The target is an endonuclease/exonuclease/phosphatase family protein from Micromonospora, possibly a single domain of it: MAHSKTRRSSSISTIIAIASFLTGRRTRPARPAGGAHPCRPERAGSRAGQRRTHINAHANSSIEDNGAPVDIPRTACAEQQFQEIKDLAIRKKDEGQVIVSGDLNIDFSEDRAYGYAKFPWQVFEANSLPNLRSCYNLYGEKGTGTHGSRHIDYVYFWKRLEDFRYLWMTDYQLVTGTRSDHNGVVATFAIEL

The starting design is a 92-residue minibinder: SPNDDIKVLIKIIKKFKELYDKGELILSQVQYYIREINYFIRENKNKKVSKKDIEELIKLVEELIEKLKDYKKVVEQLKKLKKKLEEFLKSQ

Backbone model:
């Protein structure tokens, strides 16, 4: 029925997000499984589950002040990048798992509090299912931060609704002692195929 | 919209009961959707959400708690979620 493997993926340019995948524990059945149960229908994303898209993002630094945009060309480039990442995630979600990771150079809590329309909180996560979901949104900010006291390095995944068993995050941790001035983020996922 | 989102969450919790009966329910998936419902409550604290749908979700969570009574950690998490849903209902 269920099967999984633990896997990791990483970007070398910055010590950022590693996804690992674990098998979920199943509950005791209410009754013995009877005859054959159908596999998930093709429409429910069987084809989508065969391809994993990792979007690695690195946004320009110095684009904001406590979540508020700084009105300079560098910021406009980052805003365009955030929208392009969202658009790509939307295009790829039907092909399989979508994971977005990287240094977005904006702190999660400051971004959410200010709520600028073109920054990651509003573009990626606010308001709707299905959508991208970050580790910080799901599990809260942990430790002292990914760079100084700020949480600017992210892991997101595309949350599917109709095939909700497909992929879900189960935890994340900060990884200290890296070769970078950033701490790493390792998010753990479970997959049901 | 929050009124569309809560209907999706209701459908998922209903499906969890069905999956439990088949022996196919995954506990980490239940824990994930506890977090999604907590997120929903948090983000819609100051918005109007159907009381009927909140009451339905509470009822479904209660039923899931009874089915999962042998799984102490997830039951504790579901009981905390139920309390947050009850507080959310009162705020409407």
């Amino acid at each position: 029925m269920a099967h999984s493997k633990t896997r990791r993926s990483s970007s070398i340019s910055t010590i950022i997000a590693i996804a690992s995948f674990l098998t979920g524990r199943r509950t005791r059945p209410a009754r013995p499984a009877g005859g054959a149960h159908p596999c998930r229908p093709e429409r429910a994303g069987s084809r989508a589950g065969q391809r994993r898209t990792h979007i690695n993002a690195h946004a320009n630094s110095s684009i904001e002040d406590n979540g508020a945009p700084v009105d300079i060309p560098r910021t406009a480039c980052a805003e365009q990048q955030f929208q392009e990442i969202k658009d790509l995630a939307i295009r790829k979600k039907d092909e399989g798992q979508v994971i977005v990771s990287g240094d977005l150079n904006i702190d999660f809590s400051e971004d959410r509090a200010y709520g600028y329309a073109k920054f990651p909180w509003q573009v990626f996560e606010a308001n709707s299912l299905p959508n991208l979901r970050s580790c910080y949104n799901l599990y809260g900010e942990k430790g002292t931060g990914t760079h100084g006291s700020r949480h600017i390095d992210y892991v997101y995944f595309w949350k599917r609704l109709e095939d909700f068993r497909y992929l879900w995050m189960t935890d994340y941790q900060l990884v200290t002692g890296t070769r970078s001035d950033h701490n790493g983020v390792v998010a753990t996922f479970a997959i049901e195929l | 919209s929050p009124n569309d989102d809560i209907k999706v969450l209701i459908k998922i919790i209903k499906k969890f009961k069905e999956l439990y009966d088949k022996g196919e329910l995954i506990l980490s998936q239940v824990q994930y959707y506890i977090r999604e419902i907590n997120y929903f409550i948090r983000e819609n604290k100051n918005k109007k959400v159907s009381k009927k749908d909140i009451e339905e979700l509470i009822k479904l969570v209660e039923e899931l708690i009874e089915k999962l009574k042998d799984y102490k950690k997830v039951v504790e998490q579901l009981k905390k979620l139920k309390k947050k849903l009850e507080e959310f209902l009162k705020s409407q």

Everything said here about binding comes from computed structures and outcomes, with nothing measured.

The site combines the target's strand residues Arg133, Phe157, Lys159 and Trp168, its loop residues Leu129, Leu161, Phe164 and Arg165, and its helical residues Arg112, Trp121 and Leu138. The binder's first helix lies against the loops, while its second runs from the target's Trp168 across to Arg112. Each step makes one substitution in the incumbent, the best binder so far, and is judged against it.

The first step, p.Tyr32Arg in the second helix, has a strongly negative predicted effect. The tyrosine rests against the target's Leu138, Phe157, Lys159 and Trp168, and with arginine the binder can no longer be placed reliably. This largely nonpolar patch probably suits an aromatic ring better than a positive charge, especially beside a lysine. Tyr32 stays.

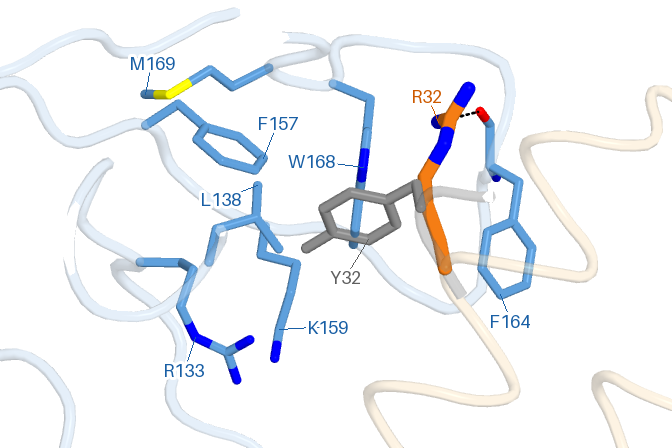
Close-up of p.Tyr32Arg, with the old side chain in gray, the new one in orange and target residues including Leu138, Phe157, Lys159 and Trp168 in blue. Here and below, any dashes link polar atoms that lie close in one sampled model; the description keeps to bonds found in a majority of the models.

For p.Leu25Trp, in the loop between the first two helices, the predicted effect is also strongly negative. Leucine has no consistent contact with the target, yet the tryptophan variant yields no convincing complex. Contacts do not explain this, though the bulky ring may disturb the binder's own loop. Leucine is kept.

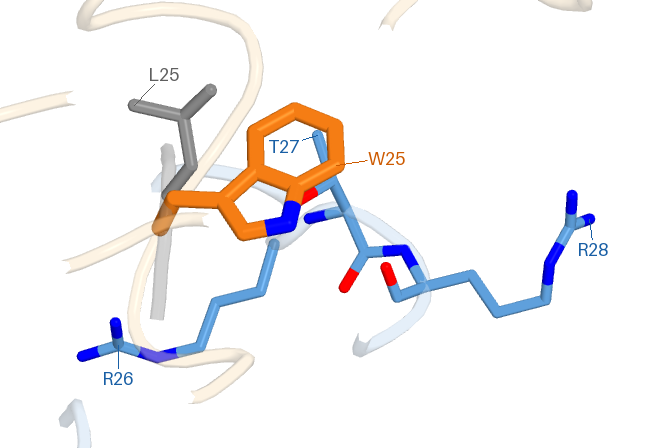
The p.Leu25Trp variant laid onto the earlier design's pose, near target Arg26, Thr27 and Arg28.

Reversing a charge in the second helix with p.Glu36Arg is strongly negative in the prediction. Glutamate forms a salt bridge with the target's Arg133, whereas arginine leaves the binder's position uncertain. The likely cause is that an attractive pair becomes two neighboring positive charges. The incumbent is unchanged.

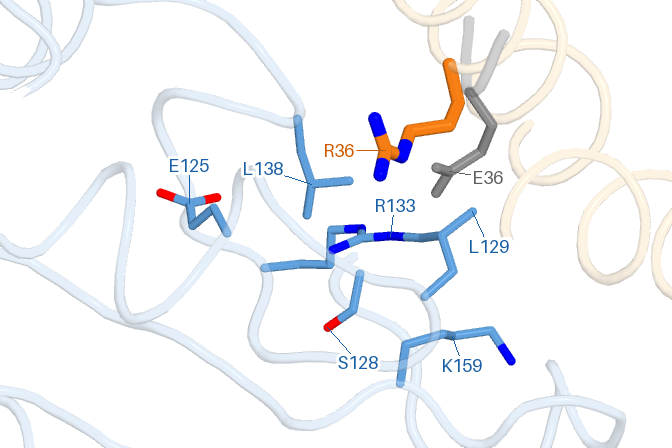
Close-up of p.Glu36Arg with target residues including Leu129, Arg133 and Lys159.

With p.Gln29Leu, early in the second helix, the predicted effect is positive. Glutamine lies against the target's Phe164, Arg165 and Trp168 and hydrogen-bonds to the Phe164 backbone. Leucine gives up that bond but keeps the same neighbors, and a nonpolar side chain plausibly fits better among their rings. The binder also shifts, and its Asp5 gains a hydrogen bond to the target's Ser128, which may contribute. Leu29 is carried forward.

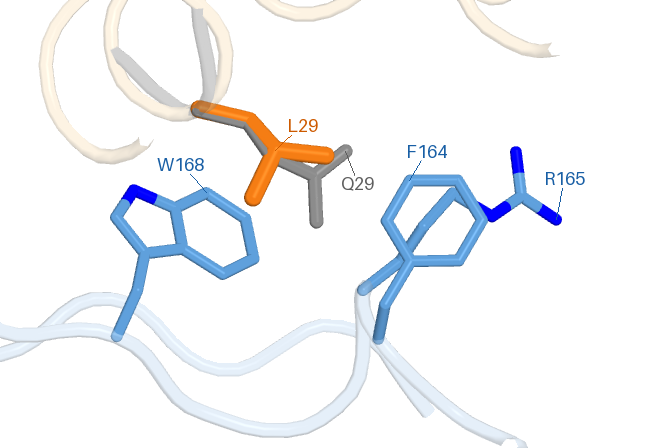
View of p.Gln29Leu, the old binder laid onto the new pose, with target Phe164, Arg165 and Trp168.

Back in the connecting loop, p.Leu25Tyr has a large negative predicted effect. In the current pose leucine only grazes the target's Thr6, and with tyrosine no dependable arrangement emerges. Two aromatic replacements have now fared badly at a position with almost no interface role, which hints at a constraint on loop shape or internal packing. Leu25 remains.

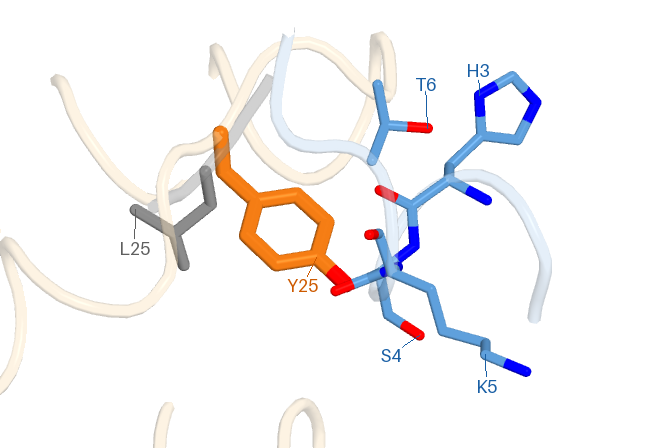
The p.Leu25Tyr variant laid onto the earlier design's pose, near target His3, Ser4, Lys5 and Thr6.

The predicted effect of p.Tyr71Glu, in a later binder loop, is positive. Neither side chain holds a steady contact with the target, so the contacts offer no explanation. Longer-range attraction to the target's Lys5 and Arg7 is conceivable, but only a guess. Glu71 joins Leu29 in the incumbent.

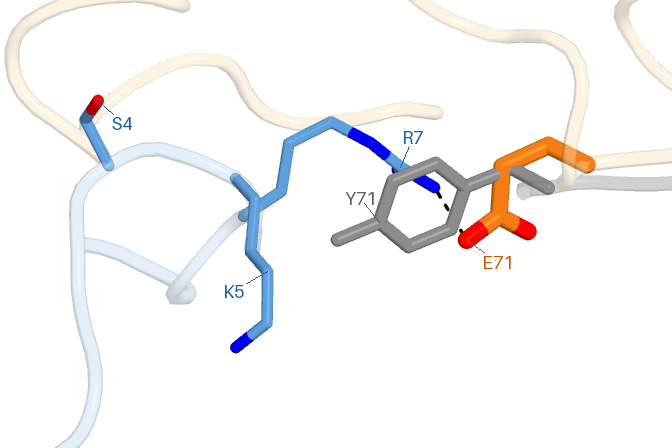
Close-up of p.Tyr71Glu with target Ser4, Lys5 and Arg7.

At the start of the first helix, p.Pro2Phe is predicted to be neutral. Neither proline nor phenylalanine engages the target consistently, so the added nonpolar surface apparently finds no partner. The incumbent keeps Pro2.

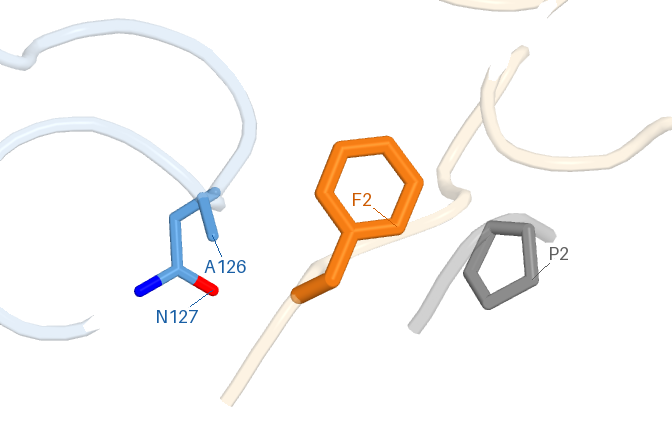
View of p.Pro2Phe, the old binder laid onto the new pose, with target Ala126 and Asn127.

Further along that helix, p.Leu9Trp has a positive predicted effect. Leucine touches the target's Leu129 in the starting design but no longer does so steadily in the incumbent. Tryptophan reaches it, presumably because the larger ring spans the gap. The binder's Tyr33 also regains a hydrogen bond to the target's Lys159 and adds one to the Phe164 backbone, so the benefit may extend beyond position 9. Trp9 is adopted.

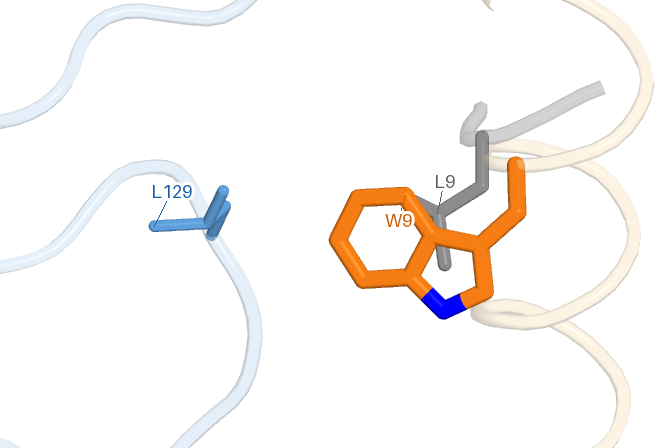
Close-up of p.Leu9Trp with target Leu129.

Removing a hydroxyl in the second helix with p.Tyr33Phe gives a negative predicted effect. The ring still sits against the target's Lys159 and Phe164, but the hydrogen bonds to Lys159 and the Phe164 backbone disappear. Because the side chains differ only by that hydroxyl, those bonds are the likeliest source of tyrosine's advantage. Tyr33 is retained.

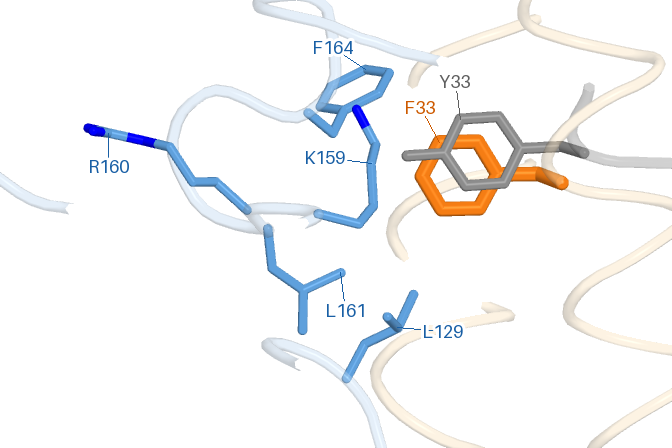
Close-up of p.Tyr33Phe with target residues including Lys159 and Phe164.

The connecting-loop substitution p.Ile26Lys comes out neutral in the prediction. Isoleucine contacts the target's Ile12, Trp168 and Glu192. Lysine keeps Trp168, loses Ile12 and forms a salt bridge with Glu192, so the new charge pair seems roughly to offset the lost packing. Ile26 stays.

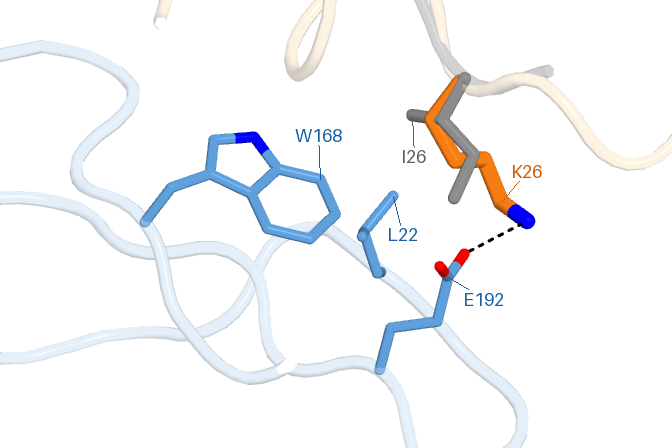
View of p.Ile26Lys, the old binder laid onto the new pose, with target Leu22, Trp168 and Glu192.

A strongly negative predicted effect follows from p.Tyr33Arg. Tyrosine's packing and hydrogen bonds at the target's Lys159 and Phe164 give way to hydrogen bonds with the backbone of Arg160 and Leu161. The binder's Glu36 gains packing and a salt bridge with target Lys159 but leaves Leu129, and binder Leu19 and Leu29 both lose target Arg165. The new polar contacts apparently cannot replace the ring and the packing around it, and the variant is dropped.

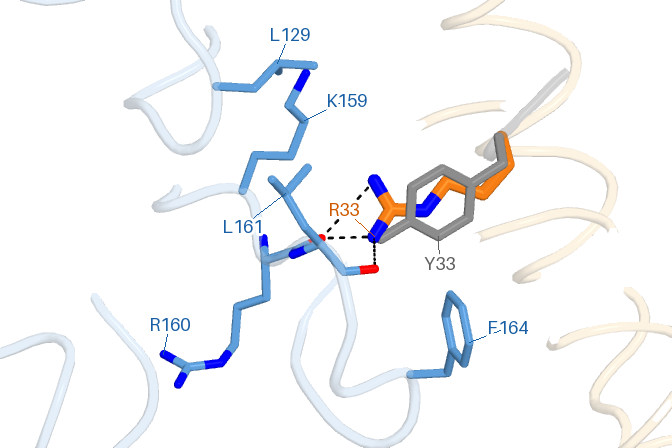
Close-up of p.Tyr33Arg with target residues including Lys159, Arg160, Leu161 and Phe164.

The opposite charge, p.Tyr33Glu, is likewise predicted to be strongly negative. Glutamate could in principle pair with the target's Lys159, but the binder finds no well-defined position. Together, the substitutions here suggest that the aromatic ring matters most and that its hydroxyl adds to it. The incumbent stands.

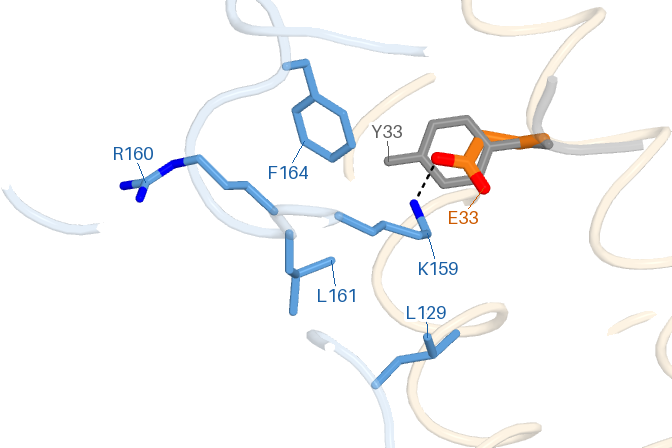
Close-up of p.Tyr33Glu with target residues including Leu129, Lys159 and Phe164.

For p.Leu29Thr, the predicted effect is large and negative. Leucine nestles among the target's Phe164, Arg165 and Trp168, while threonine gives no trustworthy complex. Shorter, polar and branched close to the backbone, threonine probably fills this space poorly and may also weaken the helix. Leu29 is kept.

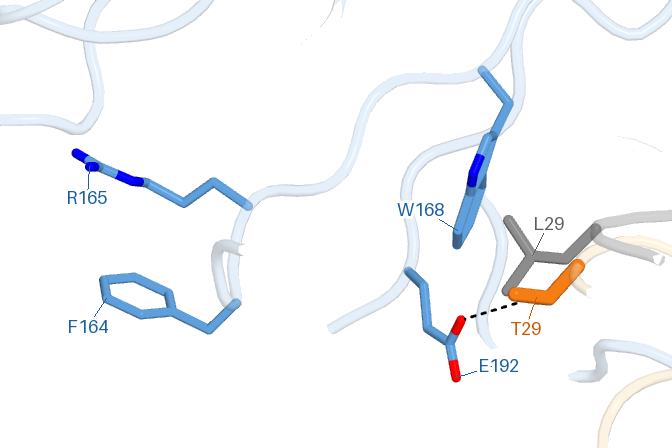
Close-up of p.Leu29Thr with target Phe164, Arg165, Trp168 and Glu192.

Exchanging isomers with p.Ile26Leu has a neutral predicted effect. Leucine preserves the contacts with the target's Ile12 and Trp168 and trades Glu192 for Arg8. This loop position appears tolerant, with every side chain tried still reaching Trp168. The substitution is not carried forward.

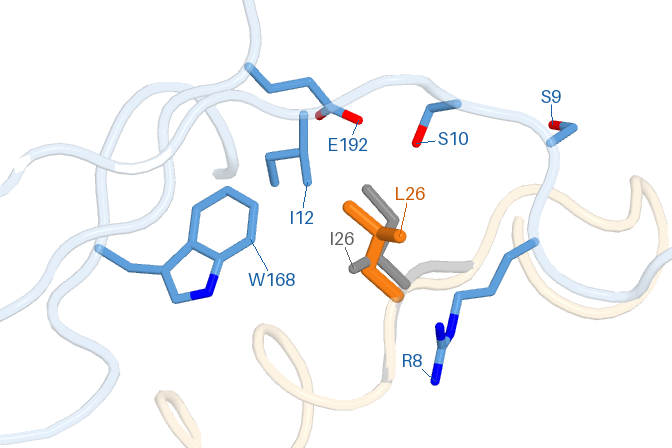
Close-up of p.Ile26Leu with target residues including Arg8, Ile12, Trp168 and Glu192.

The prediction for p.Leu29Ser is strongly negative. Of leucine's target partners, serine keeps Trp168 but loses Phe164 and Arg165. The binder's Leu19 picks up a contact with target Phe164, but its Tyr33 loses the hydrogen bonds to target Lys159 and the Phe164 backbone. As with threonine, too little nonpolar bulk is the likely problem, and here the disturbance reaches the next helical turn. Leucine stays.

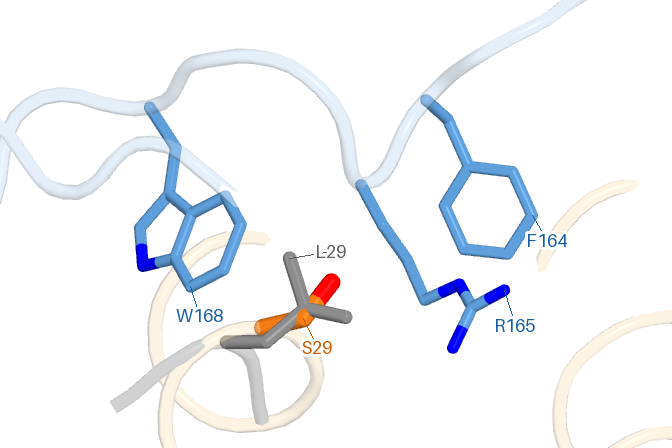
Close-up of p.Leu29Ser with target Phe164, Arg165 and Trp168.

At the far end of the second helix, p.Glu43Phe has a negative predicted effect. Glutamate forms a salt bridge with the target's Arg112. Phenylalanine instead leans on Arg112 and Trp121, and the binder's Asp5 gains packing against target Ser128. The charge pair appears to be worth more than these added contacts, and Glu43 remains.

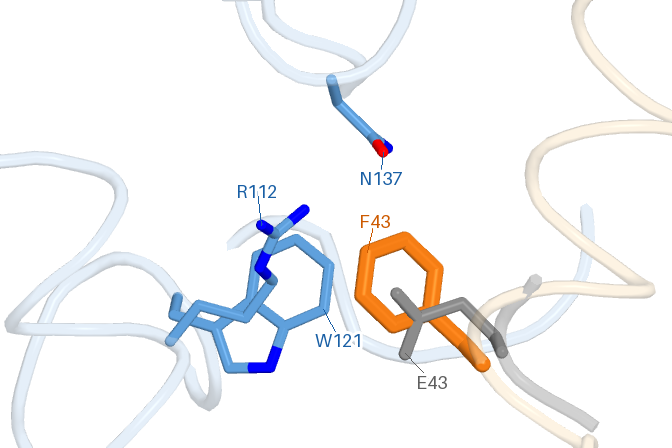
Close-up of p.Glu43Phe with target Arg112, Trp121 and Asn137.

In the first helix, the predicted effect of p.Val8Gln is neutral. Both side chains touch the target's Leu161, and glutamine's methylene groups may simply stand in for valine's nonpolar surface. The incumbent keeps Val8.

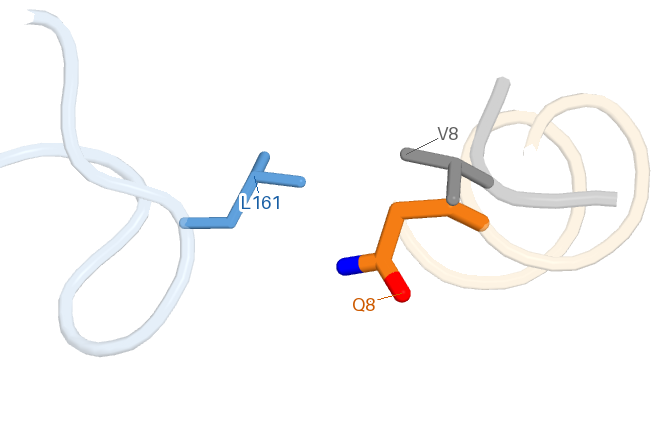
Close-up of p.Val8Gln with target Leu161.

The best design overall carries p.Leu9Trp, p.Gln29Leu and p.Tyr71Glu. Their combined predicted effect relative to the start is strongly positive, and the interface is modelled with confidence.

Its sequence is: SPNDDIKVWIKIIKKFKELYDKGELILSLVQYYIREINYFIRENKNKKVSKKDIEELIKLVEELIEKLKDEKKVVEQLKKLKKKLEEFLKSQ

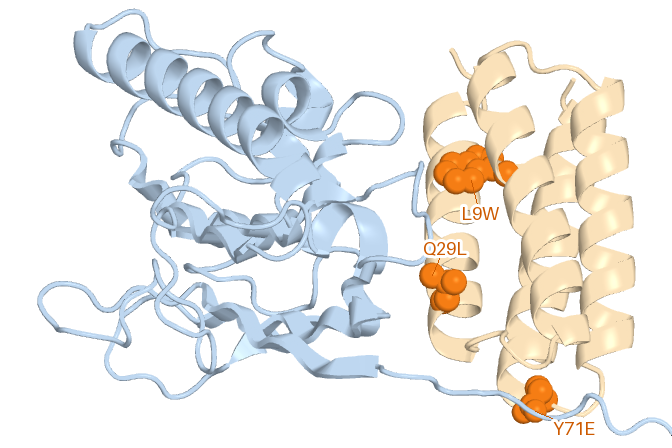
The whole final complex, with the target in pale blue, the binder in pale orange and side chains that differ from the start as orange spheres.

Against this target, the predictions favor a helix that covers the surface around the target's Lys159, Phe164 and Trp168 with sizeable uncharged side chains. On the binder, that means an aromatic ring at position 32, leucine at 29, and tyrosine at 33 for both packing and hydrogen bonds. They also favor glutamates at binder positions 36 and 43, facing the target's Arg133 and Arg112, and tryptophan at 9 to reach the target's Leu129. Glutamate at 71 is preferred for reasons the contacts leave open.

Binder positions 2, 8 and 26 accept the substitutions tried without gain. The predictions disfavor arginine at 32 or 36, either charge or loss of the hydroxyl at 33, small polar residues at 29, phenylalanine at 43, and bulky aromatics at 25.